Designing a minibinder against a Helicobacter HP0268 domain

The target was an HP0268 domain-containing protein from Helicobacter, and the sequence used may represent only one domain of it. The site was a set of strands and adjoining loops bearing nonpolar, aromatic and charged side chains. All structures and binding effects described here were computed rather than measured.

Target sequence: MELKLAKNAHKSKVTTKTTCEDVLKKCTQGINIFYFDKENSHKDMQKACAFFQKAGHSTHLHEVRYGIDEESYIYELHII

Starting minibinder, 89 residues: MSEKEKKKEKFEKKKNAIIRIFESSEEQELEILSNLPPKKQKKYAKKRVKQRVDLFVDEDDDEEEIEKIEKELTDLLDKLLEKVRRRRQ

This is the structural model for those sequences.
Amino acid sequence: MELKLAKNAHKSKVTTKTTCEDVLKKCTQGINIFYFDKENSHKDMQKACAFFQKAGHSTHLHEVRYGIDEESYIYELHII
Amino acid sequence: MSEKEKKKEKFEKKKNAIIRIFESSEEQELEILSNLPPKKQKKYAKKRVKQRVDLFVDEDDDEEEIEKIEKELTDLLDKLLEKVRRRRQ
Repeated sequence: MELKLAKNAHKSKVTTKTTCEDVLKKCTQGINIFYFDKENSHKDMQKACAFFQKAGHSTHLHEVRYGIDEESYIYELHII
Repeated sequence: MSEKEKKKEKFEKKKNAIIRIFESSEEQELEILSNLPPKKQKKYAKKRVKQRVDLFVDEDDDEEEIEKIEKELTDLLDKLLEKVRRRRQ
């Protein structure tokens, strides 16, 4: 399953893609908070949470806003 | 508008975006900090400052301005740490 990482709202147009498997590997390296682009659907973000929960992790997913526009948000995912 | 004024406006937008991201996560951050041993709380806060700044910083950004944003976020997180100590009483 591919996920789009949030890079920089005002930076390069390059979109970085990752997988749930890559994210899980980074959790073992001590990285447990991730930011994903709003182009990931809410349904896909829920599926990603289920993947990590099946792997034995607790997850907390929410939208974080960086501007006043309704479209100025990214996903923040804590994997514990 | 001059090039200097355009750079300042762009920087202020980045600063505001970073602060808004912090504000959106404030309650979760408080919960995470409350569950950490006190000696690890400051180390965690420093990591989170750099992580949030990294979301919006690019190659053209001035190091001194980046340090100002990092200081502002550090002050905000220190206020959260004060709340953690008060709740543990």

The binder's first helix lay against target H60, H62 and V64 through G67, while its second met target I33 and Y35. A script chose the changes, and each candidate was compared with its parent, the best design up to that point.

The changes I21W, S24F and L55Y severely compromised predicted affinity. In the parent, binder I21 packed against target V64, Y66 and I74, S24 hydrogen-bonded to the target R65 backbone, and L55 rested on target Y35 and I74. The candidate had no reliable pose, perhaps because the aromatic replacements crowded these sites.

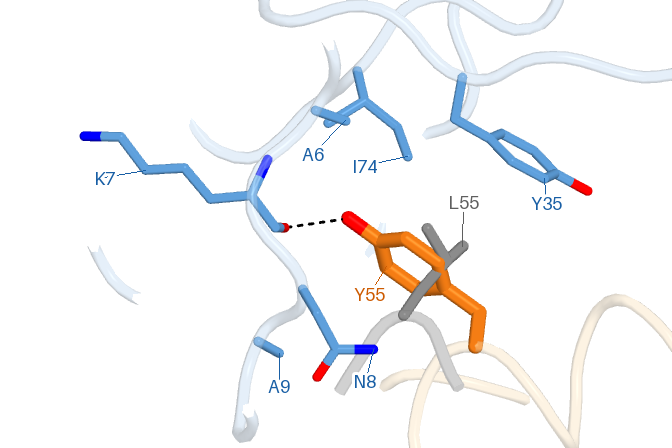
L55Y near target Y35 and I74, with the old side chain gray, the new one orange and target residues blue. Here and below, any dashes link polar atoms that lie close in one sampled model; the text goes by what most predictions agree on, which may be fewer bonds.

Predicted binding after R48Q, F56Y and E59K was much weaker, and the binder could not be placed with confidence. Glutamine could not keep binder R48's salt bridge to target E76, and tyrosine added a hydroxyl where F56 had packed on target Y66. Binder E59 had made no lasting contact.

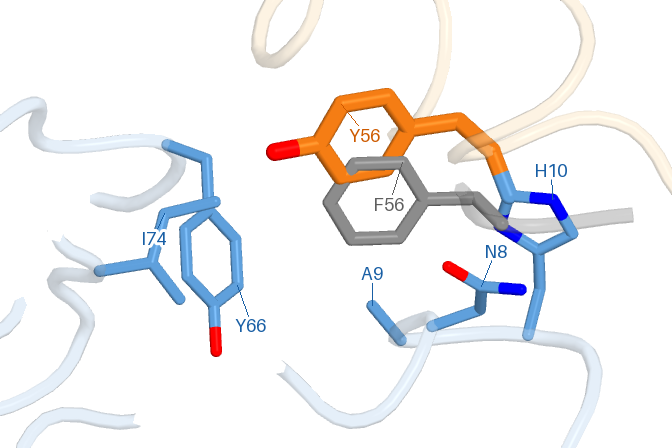
F56Y near target Y66 and I74.

With I21A, R48Y and V57L, predicted affinity improved greatly, and this candidate became the parent. Binder A21 kept the backbone hydrogen bond to target R65 and the packing on Y66, but gave up V64 and I74. Binder Y48 only grazed target I33 and E76, and L57 brushed target N8. Elsewhere, binder E29 gained hydrogen bonds to target H62 and H78. The smaller alanine may have let the helix settle differently, although no change was tested alone.

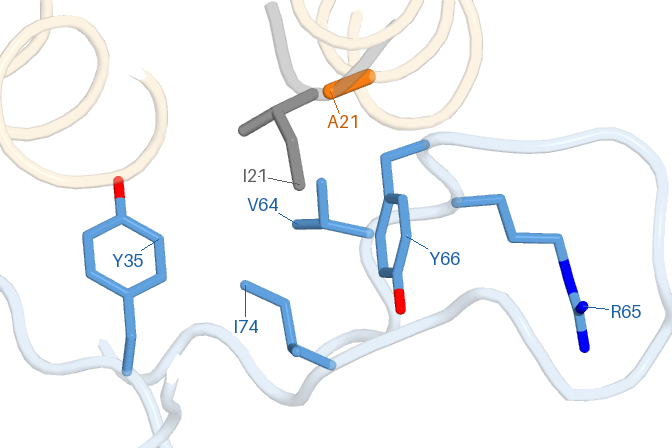
I21A beside target V64, R65, Y66 and I74.

Against this parent, the candidate with A21G, L55P and F56Y was predicted to be far worse and lacked a dependable pose. Binder A21 and F56 had touched target Y66, and L55 had touched target Y35 and I74. Glycine and proline both tend to destabilize helices, so the binder's fold may have suffered.

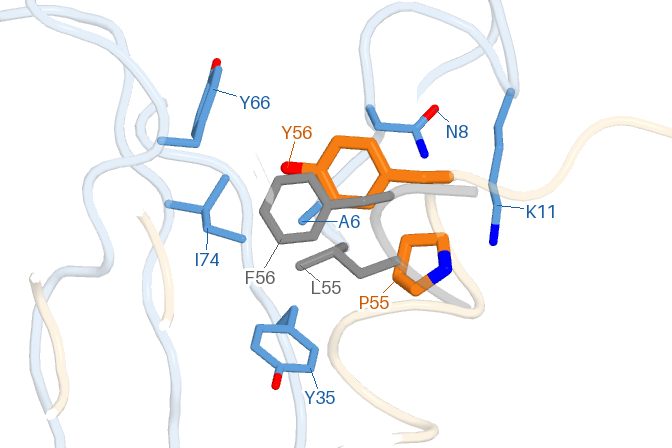
L55P and F56Y, overlaid on the parent's pose, near target Y35, Y66 and I74.

The changes K14R, I32Q and Y44W sharply reduced modelled affinity, leaving the pose uncertain. Binder K14 had leaned on target H10, and I32 on target H60 and H78. Binder Y44 had packed against target N32, I33, H78 and I80 while hydrogen-bonding to H78, a fit that bulkier tryptophan might not reproduce.

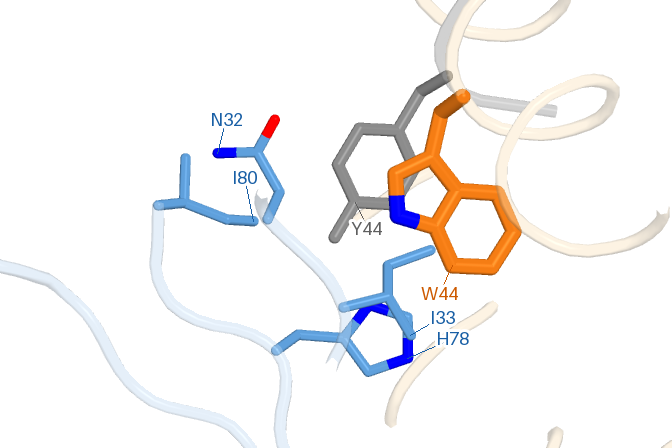
Y44W, overlaid on the parent's pose, among target N32, I33, H78 and I80.

Binding after L36W, Y48N and D54E was expected to be far weaker, and no credible pose emerged. Binder L36 had packed on target I80, where tryptophan may have been too large. Binder Y48 and D54 had made only marginal contacts, which explained little.

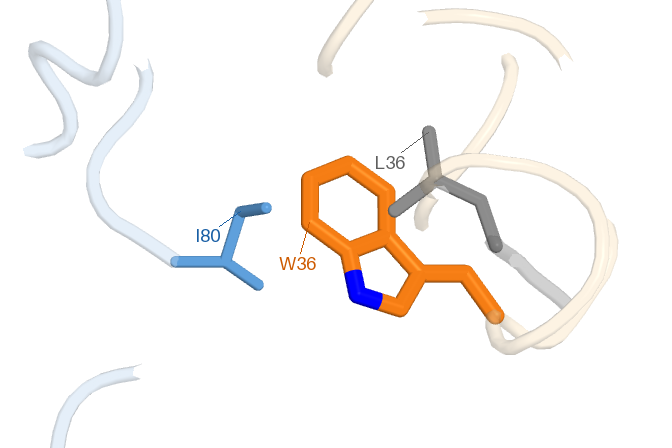
L36W beside target I80.

With S25Y, D54Q and D58Q, computed affinity worsened greatly. Unlike the serine, binder Y25 packed firmly on target H62 and V64 and hydrogen-bonded to the E63 backbone, while Q54 and Q58 made little or no contact. However, the binder shifted, and its A17 and R20 left target Y66. The added bulk may have displaced the helix.

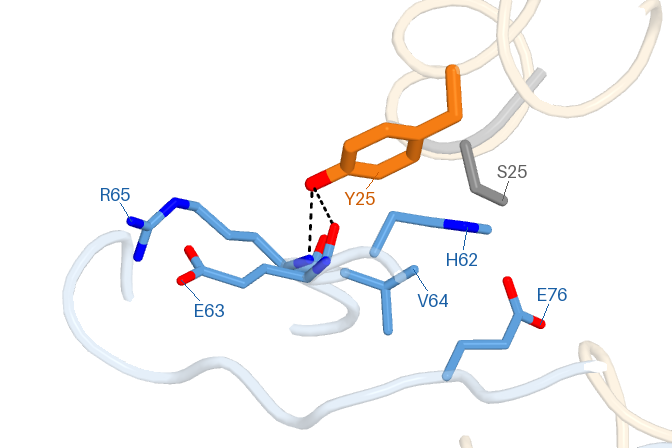
S25Y near target H62, E63 and V64.

The candidate with K10L, S25G and F56P was predicted to fall far below the parent. None of the new residues held a contact, so binder position 10 lost target H10 and position 56 lost target Y66. Binder R20 also left target Y66 and G67, and A21 lost its backbone bond to target R65, suggesting that this whole edge had loosened.

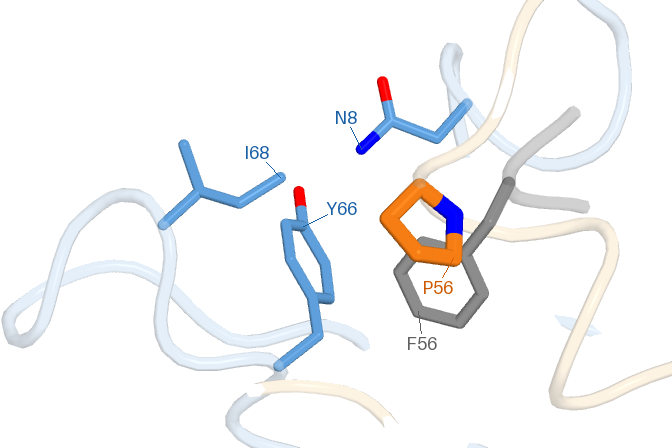
F56P near target Y66 and I68.

The changes S25Y, R52Q and D54G badly compromised predicted affinity and gave no trustworthy pose. Binder R52 had hydrogen-bonded to target Y35 and formed a salt bridge with E76, while S25 and D54 had been peripheral. The lost charge, the added bulk or glycine in a helix could each have contributed.

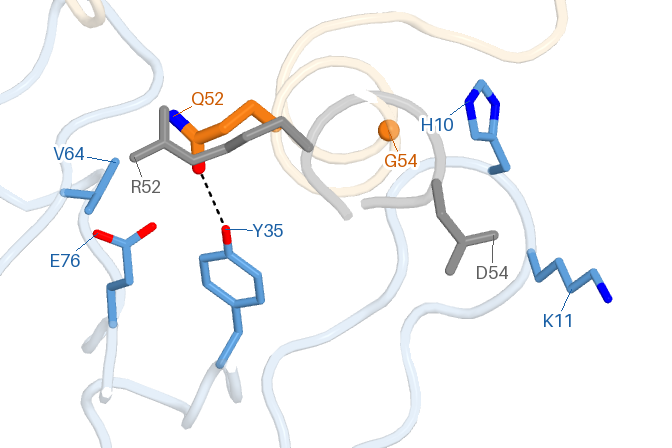
R52Q and D54G with target K11, Y35, V64 and E76.

Modelled binding after E29K, F56I and L57A was much weaker. Binder K29 scarcely reached the oppositely charged target E76 and lacked glutamate's hydrogen bonds to target H62 and H78. Binder I56 still met target Y66, and the A57 backbone bonded to target H10, but the pose moved and binder R20 and A21 lost contacts along target R65 to G67.

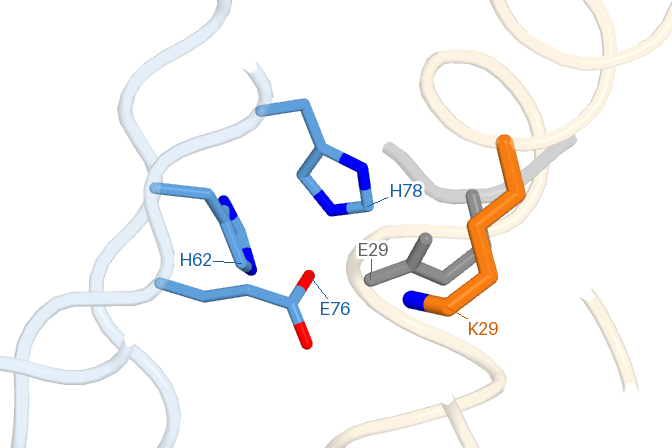
E29K near target H62, E76 and H78.

With K14T, E29D and I32A, expected affinity dropped steeply. Binder T14 lost target H10, the shorter D29 bonded to target H60 and H62 instead of H62 and H78, and A32 retained only target H60. Contacts along target R65 to G67 were again lost. Side-chain reach may have mattered here.

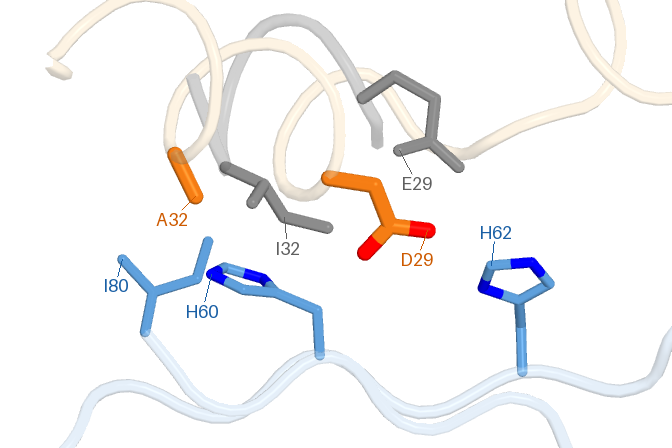
E29D and I32A near target H60 and H62, with the parent overlaid on the new pose.

The candidate with R20I, S24N and Q51E was far worse than the parent in the predictions. Binder I20 and N24 preserved their predecessors' contacts. Binder E51, however, lost the hydrogen bond to the target I33 backbone, plausibly because glutamate lacks glutamine's amide donor. Binder E29 also lost its bonds to the target histidines.

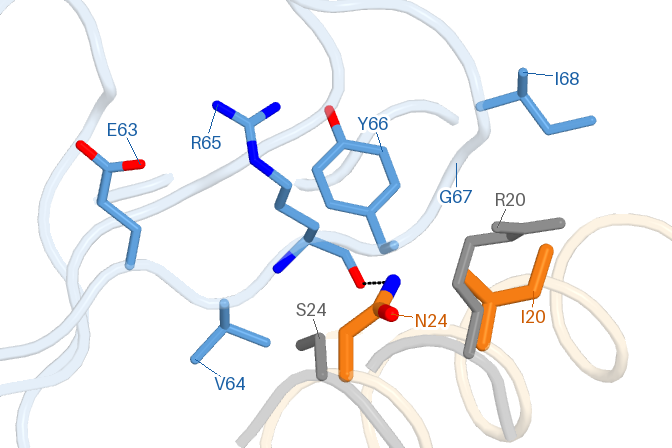
R20I and S24N beside target R65, Y66 and G67.

The changes R20M, K47Q and R52L boosted predicted affinity and were carried into a new parent. Binder M20 packed on target Y66 and G67 as arginine had. Binder Q47 traded lysine's bond to the target G30 backbone for bonds to the backbones of N32 and I33, and packed on both. Binder L52 barely met target Y35, so the salt bridge to E76 was dispensable in this combination. Glutamine's fit to the exposed backbone may have supplied the gain.

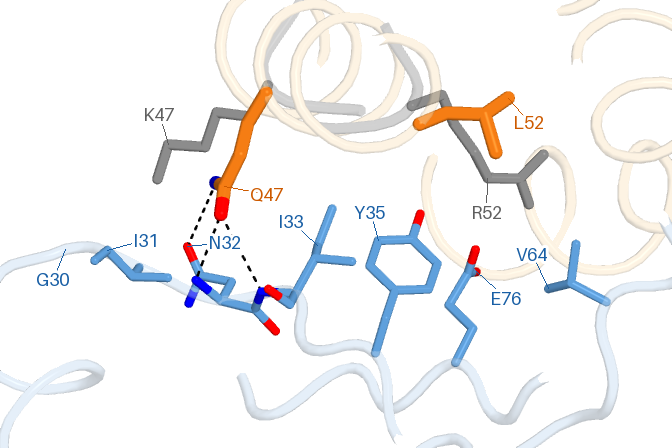
K47Q and R52L with target N32, I33, Y35 and E76.

Predicted binding after M1P, Q28V and L55A was about the same, and the parent was retained. Binder position 1 stayed off the interface, and V28 packed on target H62 as glutamine had. Binder A55 kept target Y35 but lost I74, which binder F56 picked up, perhaps in compensation.

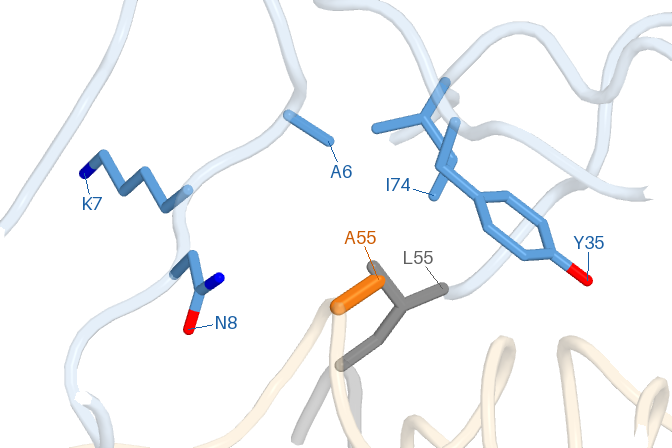
L55A near target Y35 and I74.

With Y48E, Q51E and D60E, modelled affinity worsened greatly. Binder E48 exchanged packing on target I33 for a hydrogen bond to Y35, but placed a negative charge near target E76, a likely source of repulsion. Binder E51 again missed the target I33 backbone, and position 60 remained out of contact.

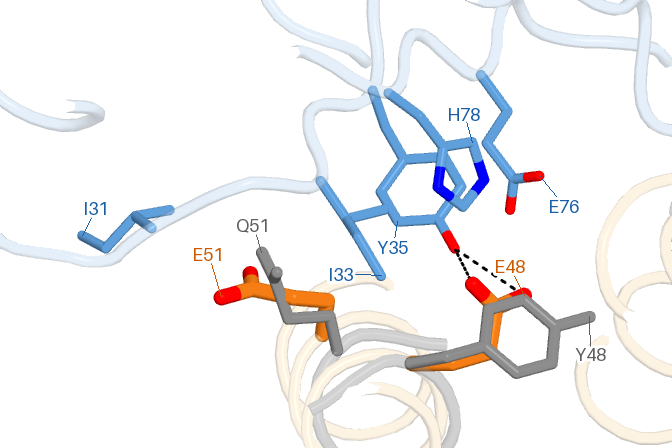
Y48E and Q51E near target I33, Y35 and E76.

The candidate with E29K, L36I and E59N was predicted to be worse than the parent. Binder I36 kept target I80, and N59 gave up only a faint contact with target K11. Binder K29 made no stable contact, suggesting that glutamate's bonds to the histidines outweighed its proximity to target E76.

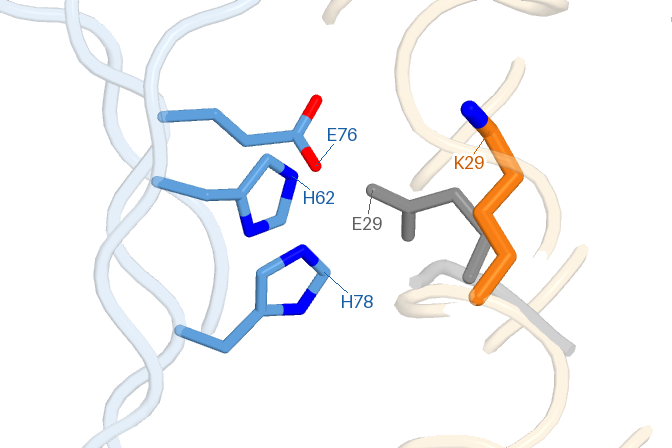
E29K with target H62, E76 and H78.

The changes Y48L, D58S and E59L greatly reduced computed affinity, and no convincing pose was found. Binder Y48 had packed on target I33, while D58 and E59 had only skimmed target H10 and K11. These modest contacts did not account for so large a loss.

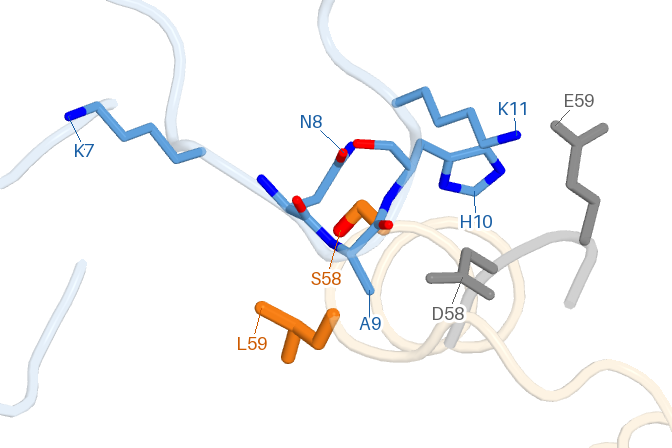
D58S and E59L, overlaid on the parent's pose, near target H10 and K11.

Binding after Y44F, Q51A and L52T was predicted to be much weaker. Binder F44 still packed on target I33 and H78, but lost N32 and I80 and had no hydroxyl to bond to H78. Binder A51 lost the bond to the target I33 backbone, while T52, like leucine, hardly touched target Y35. The missing polar groups were a plausible cause.

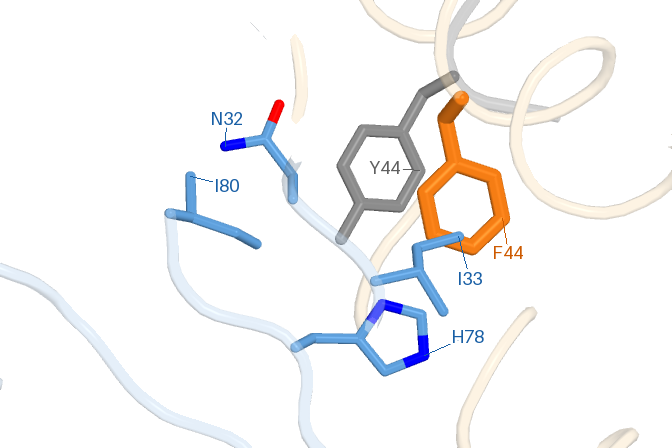
Y44F among target N32, I33, H78 and I80.

With L36F, F56M and E59P, expected affinity declined. Binder F36 and M56 still packed on target I80 and Y66, respectively. Binder P59 lost a slight contact with target K11, and Q51 stopped packing on target I33. These small differences left the cause unclear.

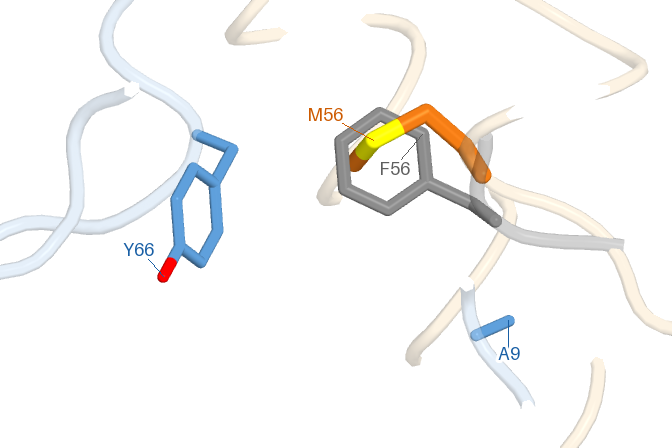
F56M beside target A9 and Y66.

The best design overall carried I21A, R48Y and V57L together with R20M, K47Q and R52L. It had a confidently modelled interface and was predicted to bind far better than the starting design.

Final sequence: MSEKEKKKEKFEKKKNAIIMAFESSEEQELEILSNLPPKKQKKYAKQYVKQLVDLFLDEDDDEEEIEKIEKELTDLLDKLLEKVRRRRQ

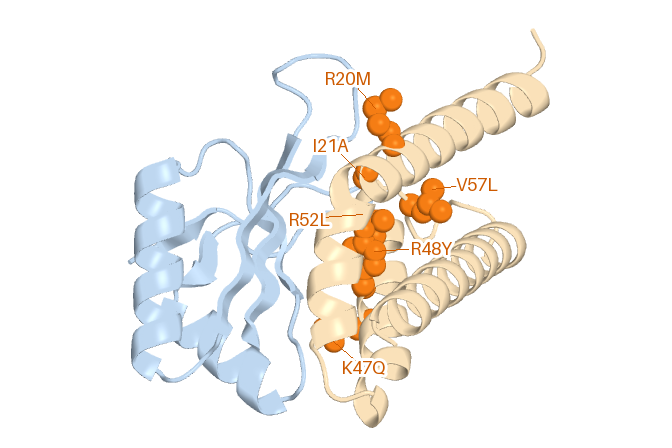
The final complex, with the target pale blue, the binder pale orange and side chains that differ from the start as orange spheres.

The predictions favored a binder that held both edges of the site, although grouped changes leave each residue's share uncertain. Along target R65 to G67, they favored methionine at binder position 20, a small alanine at 21, serine at 24 and phenylalanine at 56. At the other edge, they favored glutamines at binder 47 and 51 to bond to the backbone around target I33, tyrosine at 48 to pack on it, and tyrosine at 44 to bond to target H78. Glutamate at binder 29 spanned target H62 and H78, while aliphatic residues at 32 and 36 covered target H60, H78 and I80.

Valine at binder 28 and alanine at 55 appeared tolerable. The predictions disfavored candidates with aromatic bulk at binder 21, 24 or 25, glycine or proline in the contacting helices, glutamate at 48 or 51, or lysine at 29.